The target was a UTRA domain-containing protein from Gammaproteobacteria.

Target sequence: MIKLERLRQIGGSNVSREEIWLPAARFAGLMSVDPEAFENLLYPFYESQCGQLVASARETLTVETADAPTAKALEIAQGAPVVNIERLALGYDGTPLEFRRTLGNAETFRYQVDIT

Starting minibinder sequence: GVKLTHEGNTWYATFSDGSVAAFPVDIEEMKEIGRKIQEAIENNEEFTPDPSEVITEEMIKEFAEEVGISEEEARSRLELAAALIFFYFAFSQ

Backbone model:
Amino acid sequence: MIKLERLRQIGGSNVSREEIWLPAARFAGLMSVDPEAFENLLYPFYESQCGQLVASARETLTVETADAPTAKALEIAQGAPVVNIERLALGYDGTPLEFRRTLGNAETFRYQVDIT
Amino acid sequence: GVKLTHEGNTWYATFSDGSVAAFPVDIEEMKEIGRKIQEAIENNEEFTPDPSEVITEEMIKEFAEEVGISEEEARSRLELAAALIFFYFAFSQ
Repeated sequence: MIKLERLRQIGGSNVSREEIWLPAARFAGLMSVDPEAFENLLYPFYESQCGQLVASARETLTVETADAPTAKALEIAQGAPVVNIERLALGYDGTPLEFRRTLGNAETFRYQVDIT
Repeated sequence: GVKLTHEGNTWYATFSDGSVAAFPVDIEEMKEIGRKIQEAIENNEEFTPDPSEVITEEMIKEFAEEVGISEEEARSRLELAAALIFFYFAFSQ
């Protein structure tokens, strides 16, 4: 397994933290790429570097509370609401290509709905 | 809680009592809303998407009747699901 970690900022605010897991056999070509050269949109990168094409994805969203590492990474209070997005991307042969877990700061979204 | 999944252009919210609501969305309109949210955050401005982008009064009435809950509770549940859909388009990808 190859693991990537990304912190997304918008306007200086840490809005989400992302963990990505890739099968090492299919994505070995990424090991030769400078991490700083990674683009925000990864799927074109997977195709150009590794020949892997995402055919479909399944996503599940839930609301969670920030644990200590998440709170530190997002610069929010521990226990603050976060949106958990889990994404399983599949290739055209139905094989899992990518699993992502994204934790987003729900407080940066100013919609006044009780999400807990 | 609530759990959201999607299939094509339709989002499904499953609530803790097992009830399910379906939200057919216009992908291009939702992408535009997502960009507006990102832009507001970047500019330190406030932008709150209107739940009517994904919820109709008819959906609220039908969901309340089907589940056997008040329209106020149905609205609350559907608005929570709408907020999560907006979040997805603002912060996923």

All structures and outcomes below came from computation, and no affinity was measured.

## Variant 1

The first variant was p.Glu46Lys + p.Phe87Leu. Binder loop residue Glu46 lay against target Arg110, while Phe87, in the third helix, contacted target Val83, Ile85, Gly104 and Phe109. The pair was predicted to diminish binding sharply and was dropped. No reliable complex emerged. Lysine may have repelled Arg110, or leucine may have underfilled the hydrophobic patch.

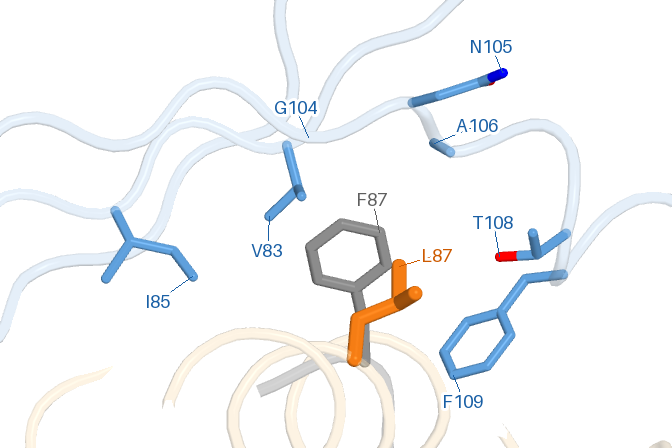
Binder p.Phe87Leu near target Val83, Ile85, Gly104 and Phe109, with the old side chain gray, the new one orange and target residues blue. Here and below, any dashes link polar atoms that lie close in one sampled model; the description keeps to bonds found in a majority of the models.

## Variant 2

In p.Pro49Ile + p.Glu79Leu, the binder's loop proline had grazed target Tyr111, and its third-helix glutamate had grazed Tyr111 and Val113. The calculation strongly disfavored the variant, which was discarded. Its placement was uncertain, and such light contacts did not explain the loss, although removing proline could have loosened the loop.

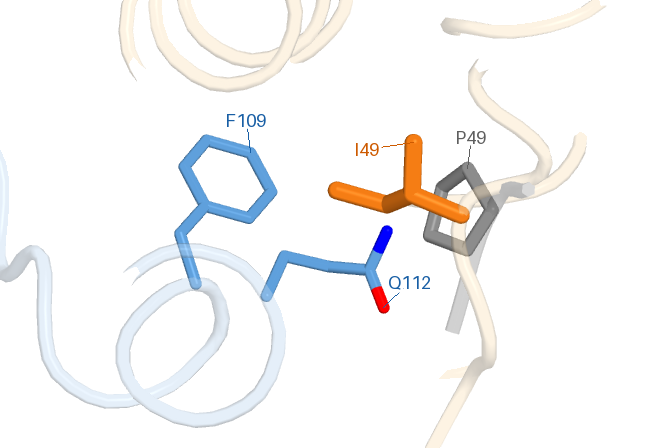
Binder p.Pro49Ile with target Phe109 and Gln112.

## Variant 3

The mutations p.Glu46Asp + p.Leu84Ile altered the binder's contact with target Arg110 and a third-helix leucine touching target Val63 and Val83. The variant was expected to be a stronger binder and became the parent sequence. Asp46 formed a salt bridge with Arg110, and Ile84 rested on target Leu61 and Val63. Better charge pairing or a snugger hydrophobic fit could have been responsible.

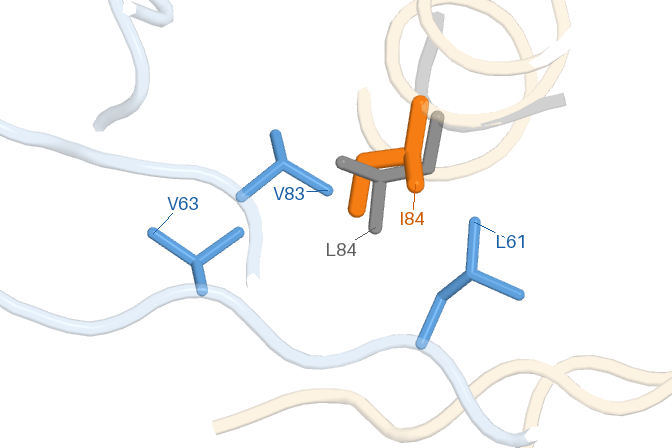
Binder p.Leu84Ile with target Leu61, Val63 and Val83.

## Variant 4

The single mutation p.Tyr88Ile replaced a third-helix residue that hydrogen-bonded to target Glu59 and lay against both Glu59 and Leu61. A large drop in binding was predicted, so Tyr88 stayed. The complex could not be modelled with confidence. Isoleucine lacks both the ring and the hydroxyl, suggesting that tyrosine's reach, its hydrogen bond or both were important.

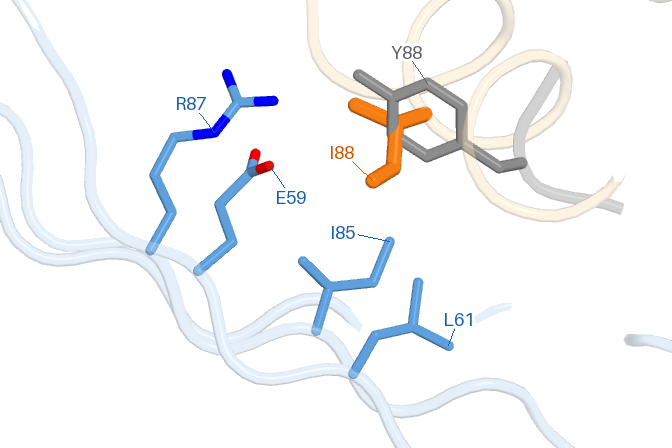
Binder p.Tyr88Ile with target Glu59, Leu61, Ile85 and Arg87.

## Variant 5

Lys3, in the binder's first strand, lay across target Thr60 and Thr62 before p.Lys3Thr. The variant was expected to be a weaker binder and was set aside. Thr3 retained only the Thr62 contact, probably because it was too short to cover both threonines.

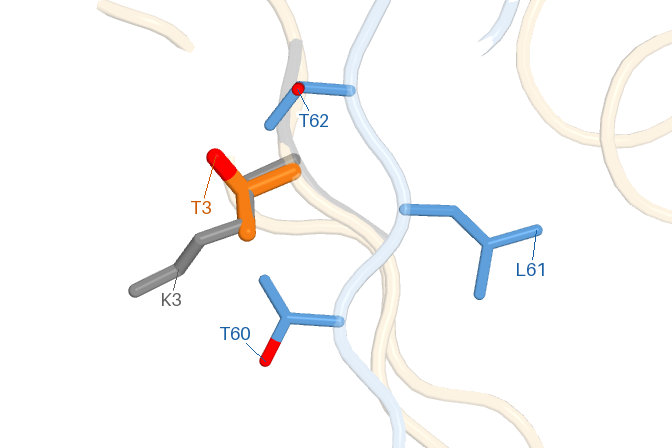
Binder p.Lys3Thr with target Thr60, Leu61 and Thr62.

## Variant 6

Next came p.Leu4Tyr + p.Leu80Gln + p.Tyr88Phe. Binder Leu4, in the first strand, shared a backbone hydrogen bond with target Leu61. In the third helix, Leu80 touched target Val113, and Tyr88 engaged Glu59 and Leu61. The combination was heavily disfavored by the calculation and was not kept. No dependable binding mode was found. Phenylalanine could not preserve the hydrogen bond to Glu59, but added bulk at binder position 4 or polarity at 80 might also have hurt.

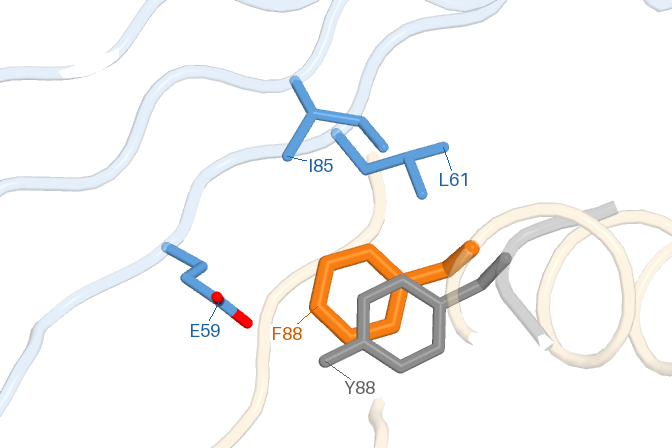
Binder p.Tyr88Phe with target Glu59, Leu61 and Ile85.

## Variant 7

With p.Leu4Phe + p.Phe86Tyr, the binder changed at its backbone link to target Leu61 and at a third-helix residue that brushed target Phe109. Predicted binding fell steeply, leaving the parent sequence in place. The model gave no trustworthy arrangement. A ring at binder position 4 may have disturbed the strand pairing, though the new hydroxyl at 86 could not be excluded.

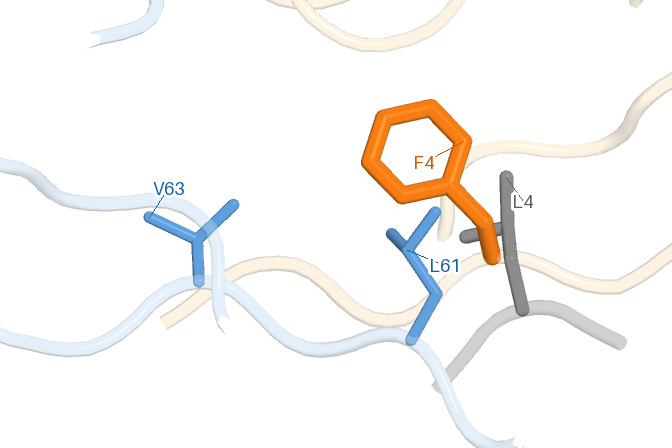
Binder p.Leu4Phe with target Leu61 and Val63.

## Variant 8

The variant p.Leu4Gln + p.His6Asn + p.Phe86Met again changed the binder residues meeting target Leu61 and Phe109, along with first-strand His6, which hydrogen-bonded to target Glu59. It was expected to be a far weaker binder and was abandoned. Its docking was unresolved. Aromatic and polar replacements of Leu4 had now both accompanied losses, hinting that its aliphatic side chain supported the backbone pairing, but none was tested alone.

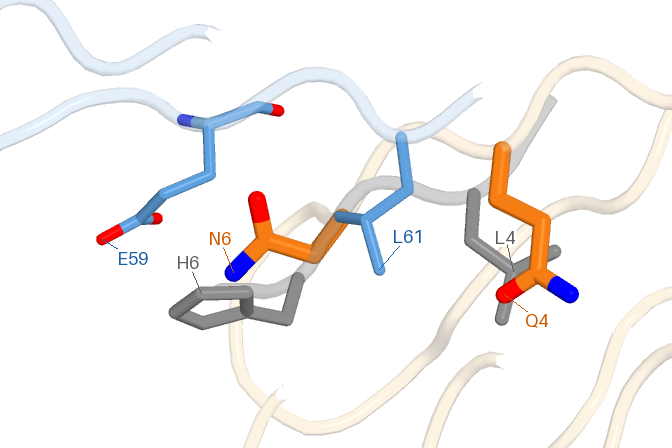
Binder p.Leu4Gln + p.His6Asn with target Glu59 and Leu61.

## Variant 9

Both mutations in p.Gln38Arg + p.Glu42Arg fell in the binder's first helix, where Gln38 rested on target Ile10 and Glu42 skimmed Ile10 and Gly11. Predicted binding was essentially unchanged, and the parent sequence was retained. The arginines reproduced the earlier contacts, suggesting that this edge tolerated long polar side chains.

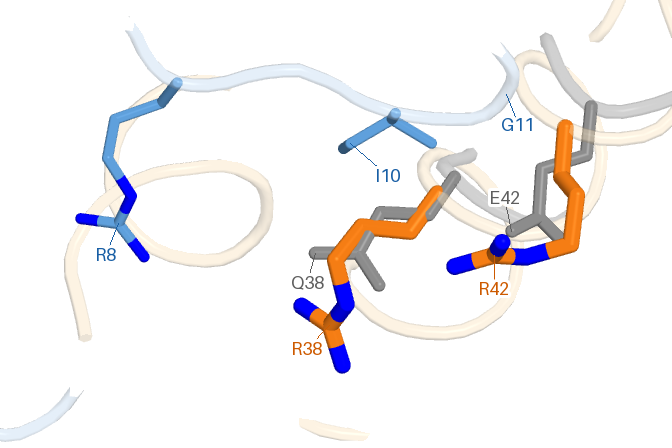
Binder p.Gln38Arg + p.Glu42Arg with target Arg8, Ile10 and Gly11.

## Variant 10

In p.Gln38Asp + p.Ile84Tyr + p.Tyr88Lys, the original binder residues had contacted, respectively, target Ile10, Leu61 with Val63, and Glu59 with Leu61. The calculation disfavored the set by a wide margin, and it went no further. No credible complex was obtained. Tyrosine may have crowded binder position 84, and a possible charge pair between Lys88 and target Glu59 did not rescue the combination.

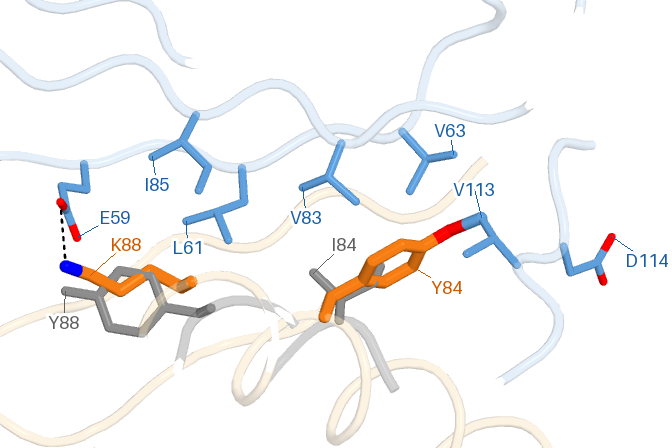
Binder p.Ile84Tyr + p.Tyr88Lys with target Glu59, Leu61, Val63 and Val83.

## Variant 11

The pair p.Ile41Lys + p.Ser92Gly changed a first-helix residue touching target Ile10 and a loop residue lightly contacting target Arg8 and Ile85. It was predicted to boost binding and was carried forward. Lys41 reached both Ile10 and Val15 of the target, Gly92 grazed Glu59 and Ile85, and binder Gln38 lost its Ile10 contact. Lysine's long hydrocarbon stem may have covered more surface, or glycine may have relaxed the binder's tail.

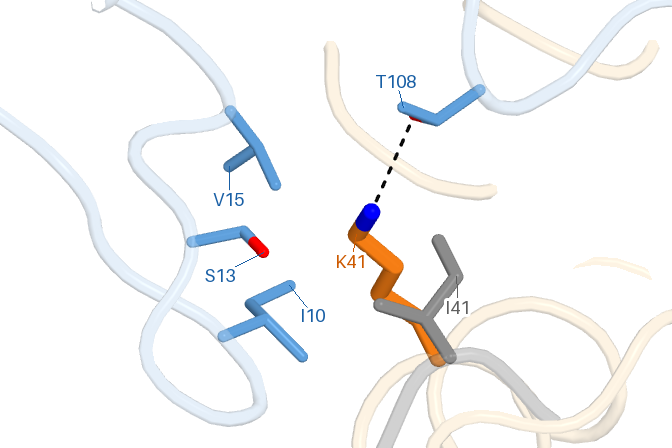
Binder p.Ile41Lys with target Ile10, Ser13 and Val15.

## Variant 12

Binder Phe87, then contacting target Val83, Gly104 and Phe109, was changed alone by p.Phe87Met. The calculation favored this variant, making it the parent sequence. Met87 kept Val83 and Phe109 and exchanged Gly104 for Ala106. Binder Gln38, Thr48 and Pro51 gained contacts with target Ile10, Thr108 and Phe109, respectively, while binder Thr5 and His6 lost packing against target Thr60 and Glu59. The slimmer side chain apparently let the surfaces settle differently.

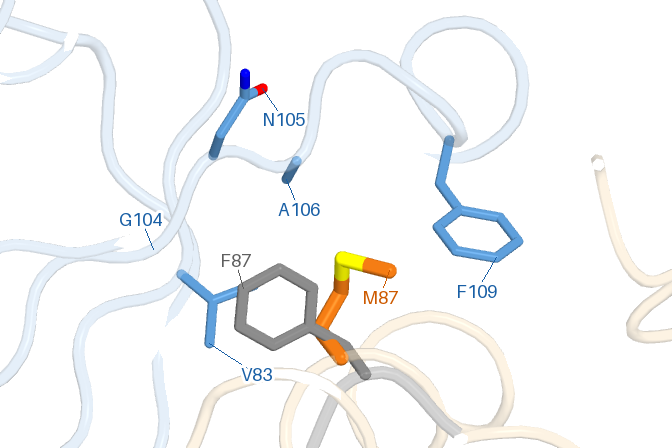
Binder p.Phe87Met with target Val83, Gly104, Ala106 and Phe109.

## Variant 13

The next set was p.Val2Ala + p.Leu80Tyr + p.Ala83Val. Binder Val2, in the first strand, brushed target Leu61, Thr62 and Val63. In the third helix, Leu80 contacted target Gln112, Val113 and Thr116, and Ala83 met Phe109 and Gln112. Weaker binding was expected, and the set was rejected. Tyr80 hydrogen-bonded to the backbone of target Asp114, and binder Val83 touched target Tyr111. However, binder Thr48 and Pro51 lost their packing, suggesting that the bulkier helix displaced the target's terminal segment.

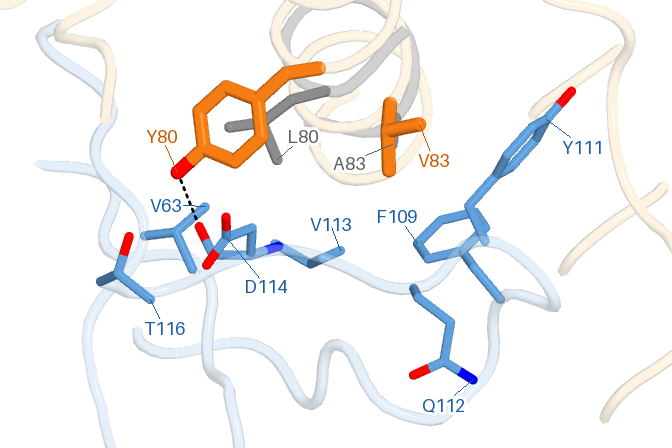
Binder p.Leu80Tyr + p.Ala83Val with target Phe109, Tyr111, Val113 and Asp114.

## Variant 14

The mutation p.Lys3Arg kept the positive charge of the binder residue spanning target Thr60 and Thr62. It was predicted to diminish binding, so lysine remained. Arg3 still touched both threonines, leaving no local explanation. Farther away, binder Phe91 shifted from target Ile10 and Val15 to Val83 and Gly104, and binder Gln93 lost a backbone hydrogen bond to target Arg8, which may have been the cost.

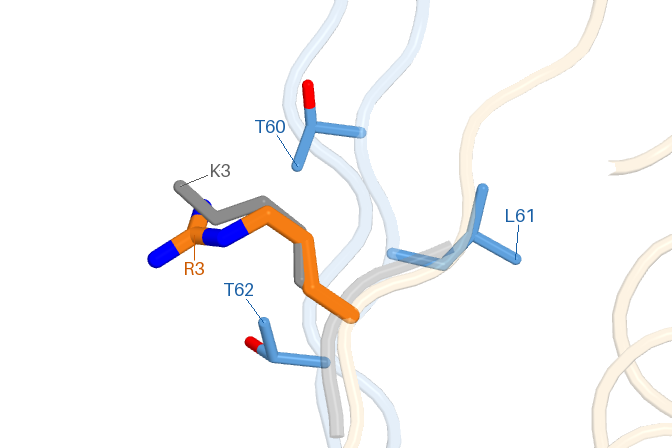
Binder p.Lys3Arg with target Thr60, Leu61 and Thr62.

## Variant 15

In p.Gln38Arg + p.Glu65Lys + p.Val67Ala, binder Gln38 had touched target Ile10, whereas the two second-helix residues had no persistent target contact. The variant was expected to be a stronger binder, and all three mutations were adopted. Arg38 stayed on Ile10 but approached the like-charged target Arg8, and Lys65 and Ala67 remained outside the interface. These contacts did not account for the gain.

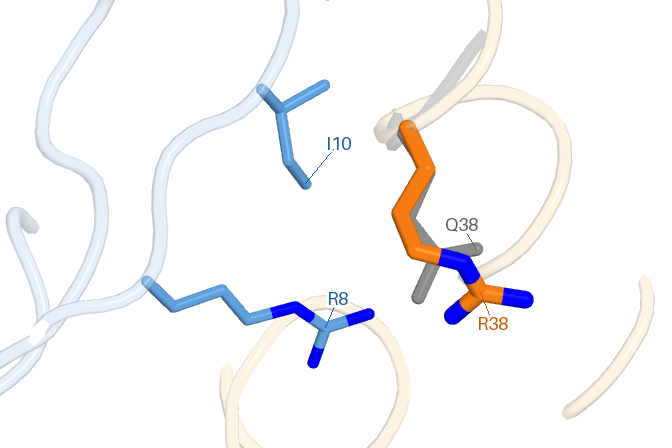
Binder p.Gln38Arg with target Arg8 and Ile10.

## Variant 16

The mutations p.Lys3Ser + p.Met87Phe affected the binder's contacts with target Thr60 and Thr62 and with target Val83 and Phe109. They were disfavored by the calculation and left behind. Ser3 only skimmed the target strand. Phe87 added target Ile85 and Gly104, but binder Thr48, Pro49 and Pro51 lost packing on target Thr108 or Phe109. Both mutations probably contributed, given the earlier single changes at these positions.

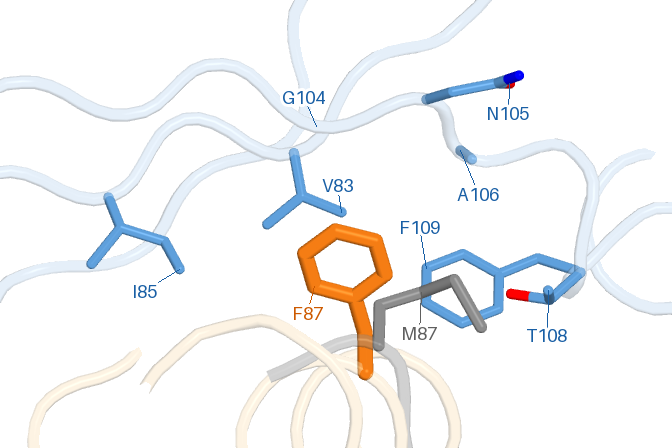
Binder p.Met87Phe with target Val83, Ile85, Gly104 and Phe109.

## Variant 17

Before p.Lys41Glu + p.Leu80Phe, binder Lys41 lay on target Ile10 and Val15, and Leu80 on target Gln112, Val113 and Thr116. The pair was predicted to diminish binding severely and was not retained. The binder could not be placed reliably. Glutamate offers less hydrocarbon than lysine, and a ring at binder position 80 may again have fitted poorly, but the effects were inseparable.

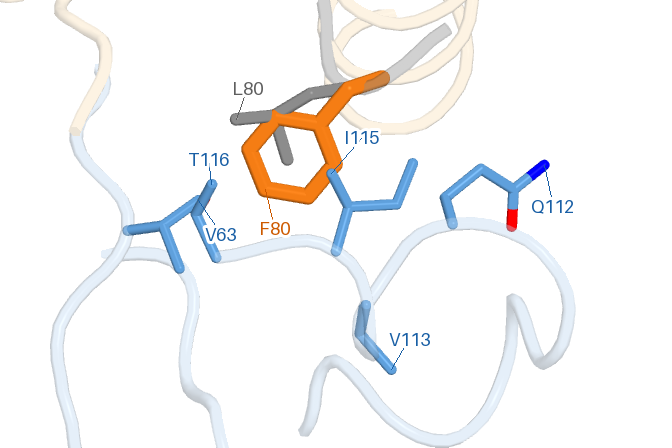
Binder p.Leu80Phe with target Gln112, Val113 and Thr116.

## Variant 18

The variant p.Glu42Gln + p.Phe47Leu + p.Pro51Asn changed binder Glu42, which hydrogen-bonded to the target Gly11 backbone, and two loop residues. Of these, Phe47 grazed target Thr108, and Pro51 rested on Phe109 and Gln112. A weaker binder was expected, so the parent sequence stood. Gln42 preserved the hydrogen bond and Leu47 made only light contacts. Asn51 merely brushed Gln112, and binder Thr48 lost its packing on Thr108. Poorer loop packing seemed the likeliest cause, despite a new hydrogen bond from binder Asp46 to Thr108.

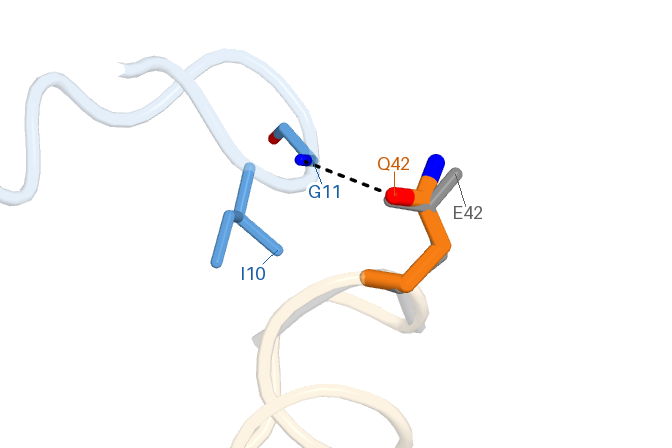
Binder p.Glu42Gln with target Ile10 and Gly11.

## Variant 19

In p.Met87Ile + p.Gly92Asp, binder Met87 had contacted target Val83 and Phe109, and Gly92 had lightly touched target Ile85 and Arg87. The pair was predicted to boost binding and was kept. Ile87 added contacts with target Gly104 and Ala106. Asp92 lay against Ile85 and formed a salt bridge with Arg87, although it also neared the acidic target residues Glu18 and Glu59. Fuller packing, the salt bridge or both may have outweighed that repulsion.

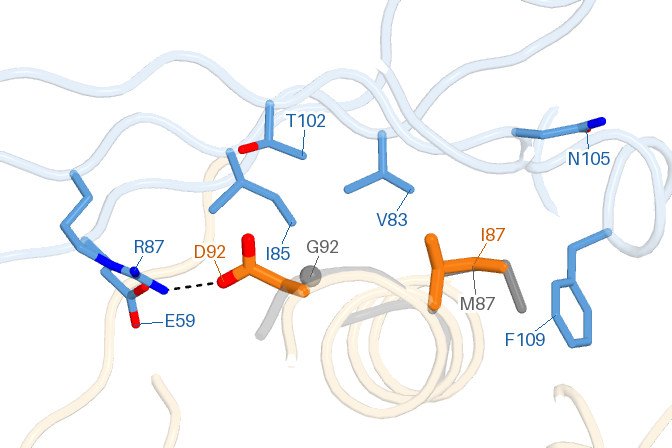
Binder p.Met87Ile + p.Gly92Asp with target Glu59, Val83, Ile85, Arg87 and Phe109.

## Final design and target preferences

Variant 19 was the best design overall, with a confidently modelled interface and much stronger predicted binding than the starting sequence. It carried p.Gln38Arg + p.Ile41Lys + p.Glu46Asp + p.Glu65Lys + p.Val67Ala + p.Leu84Ile + p.Phe87Ile + p.Ser92Asp.

Final sequence: GVKLTHEGNTWYATFSDGSVAAFPVDIEEMKEIGRKIREAKENNEDFTPDPSEVITEEMIKEFAKEAGISEEEARSRLELAAAIIFIYFAFDQ

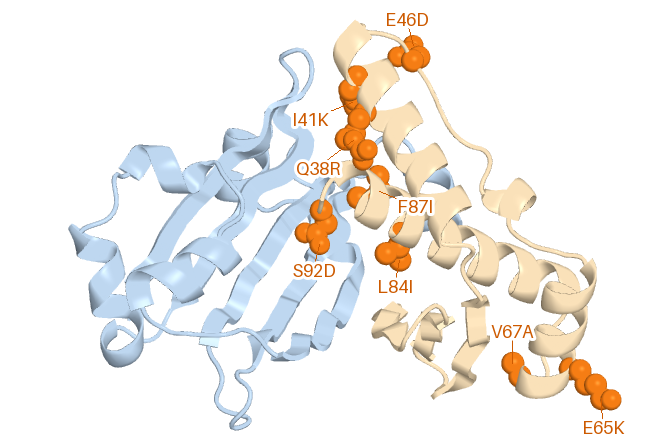
The final complex, with the target pale blue, the binder pale orange and side chains that differ from the start as orange spheres.

The predictions favored a binder whose third helix covered the hydrophobic surface formed by target Leu61, Val63, Val83, Ile85 and Phe109. Isoleucine suited binder positions 84 and 87, although each arrived with a second mutation. At 87, methionine alone outperformed phenylalanine, while leucine appeared only in a strongly disfavored pair. Tyr88 supplied packing and a hydrogen bond to target Glu59, and every variant replacing it fared much worse.

Along the target strand from Glu59 to Thr62, the calculation preferred binder Lys3 to both threonine and arginine, with Leu4 pairing through its backbone and His6 bonding to Glu59. Around target Ile10, favored designs placed the long stems of binder Arg38 and Lys41 alongside Phe91. Binder Pro49 and Pro51 covered target Phe109, and Asp92 paired with target Arg87. The earlier salt bridge from binder Asp46 was absent from the final model.

The predictions argued most directly against replacing binder Lys3 or Tyr88. With less certainty, because the mutations came in groups, they also disfavored aromatic or polar replacements for Leu4 and Leu80, a bulky ring at 84, acidic residues at 38 or 41, and removal of the loop prolines.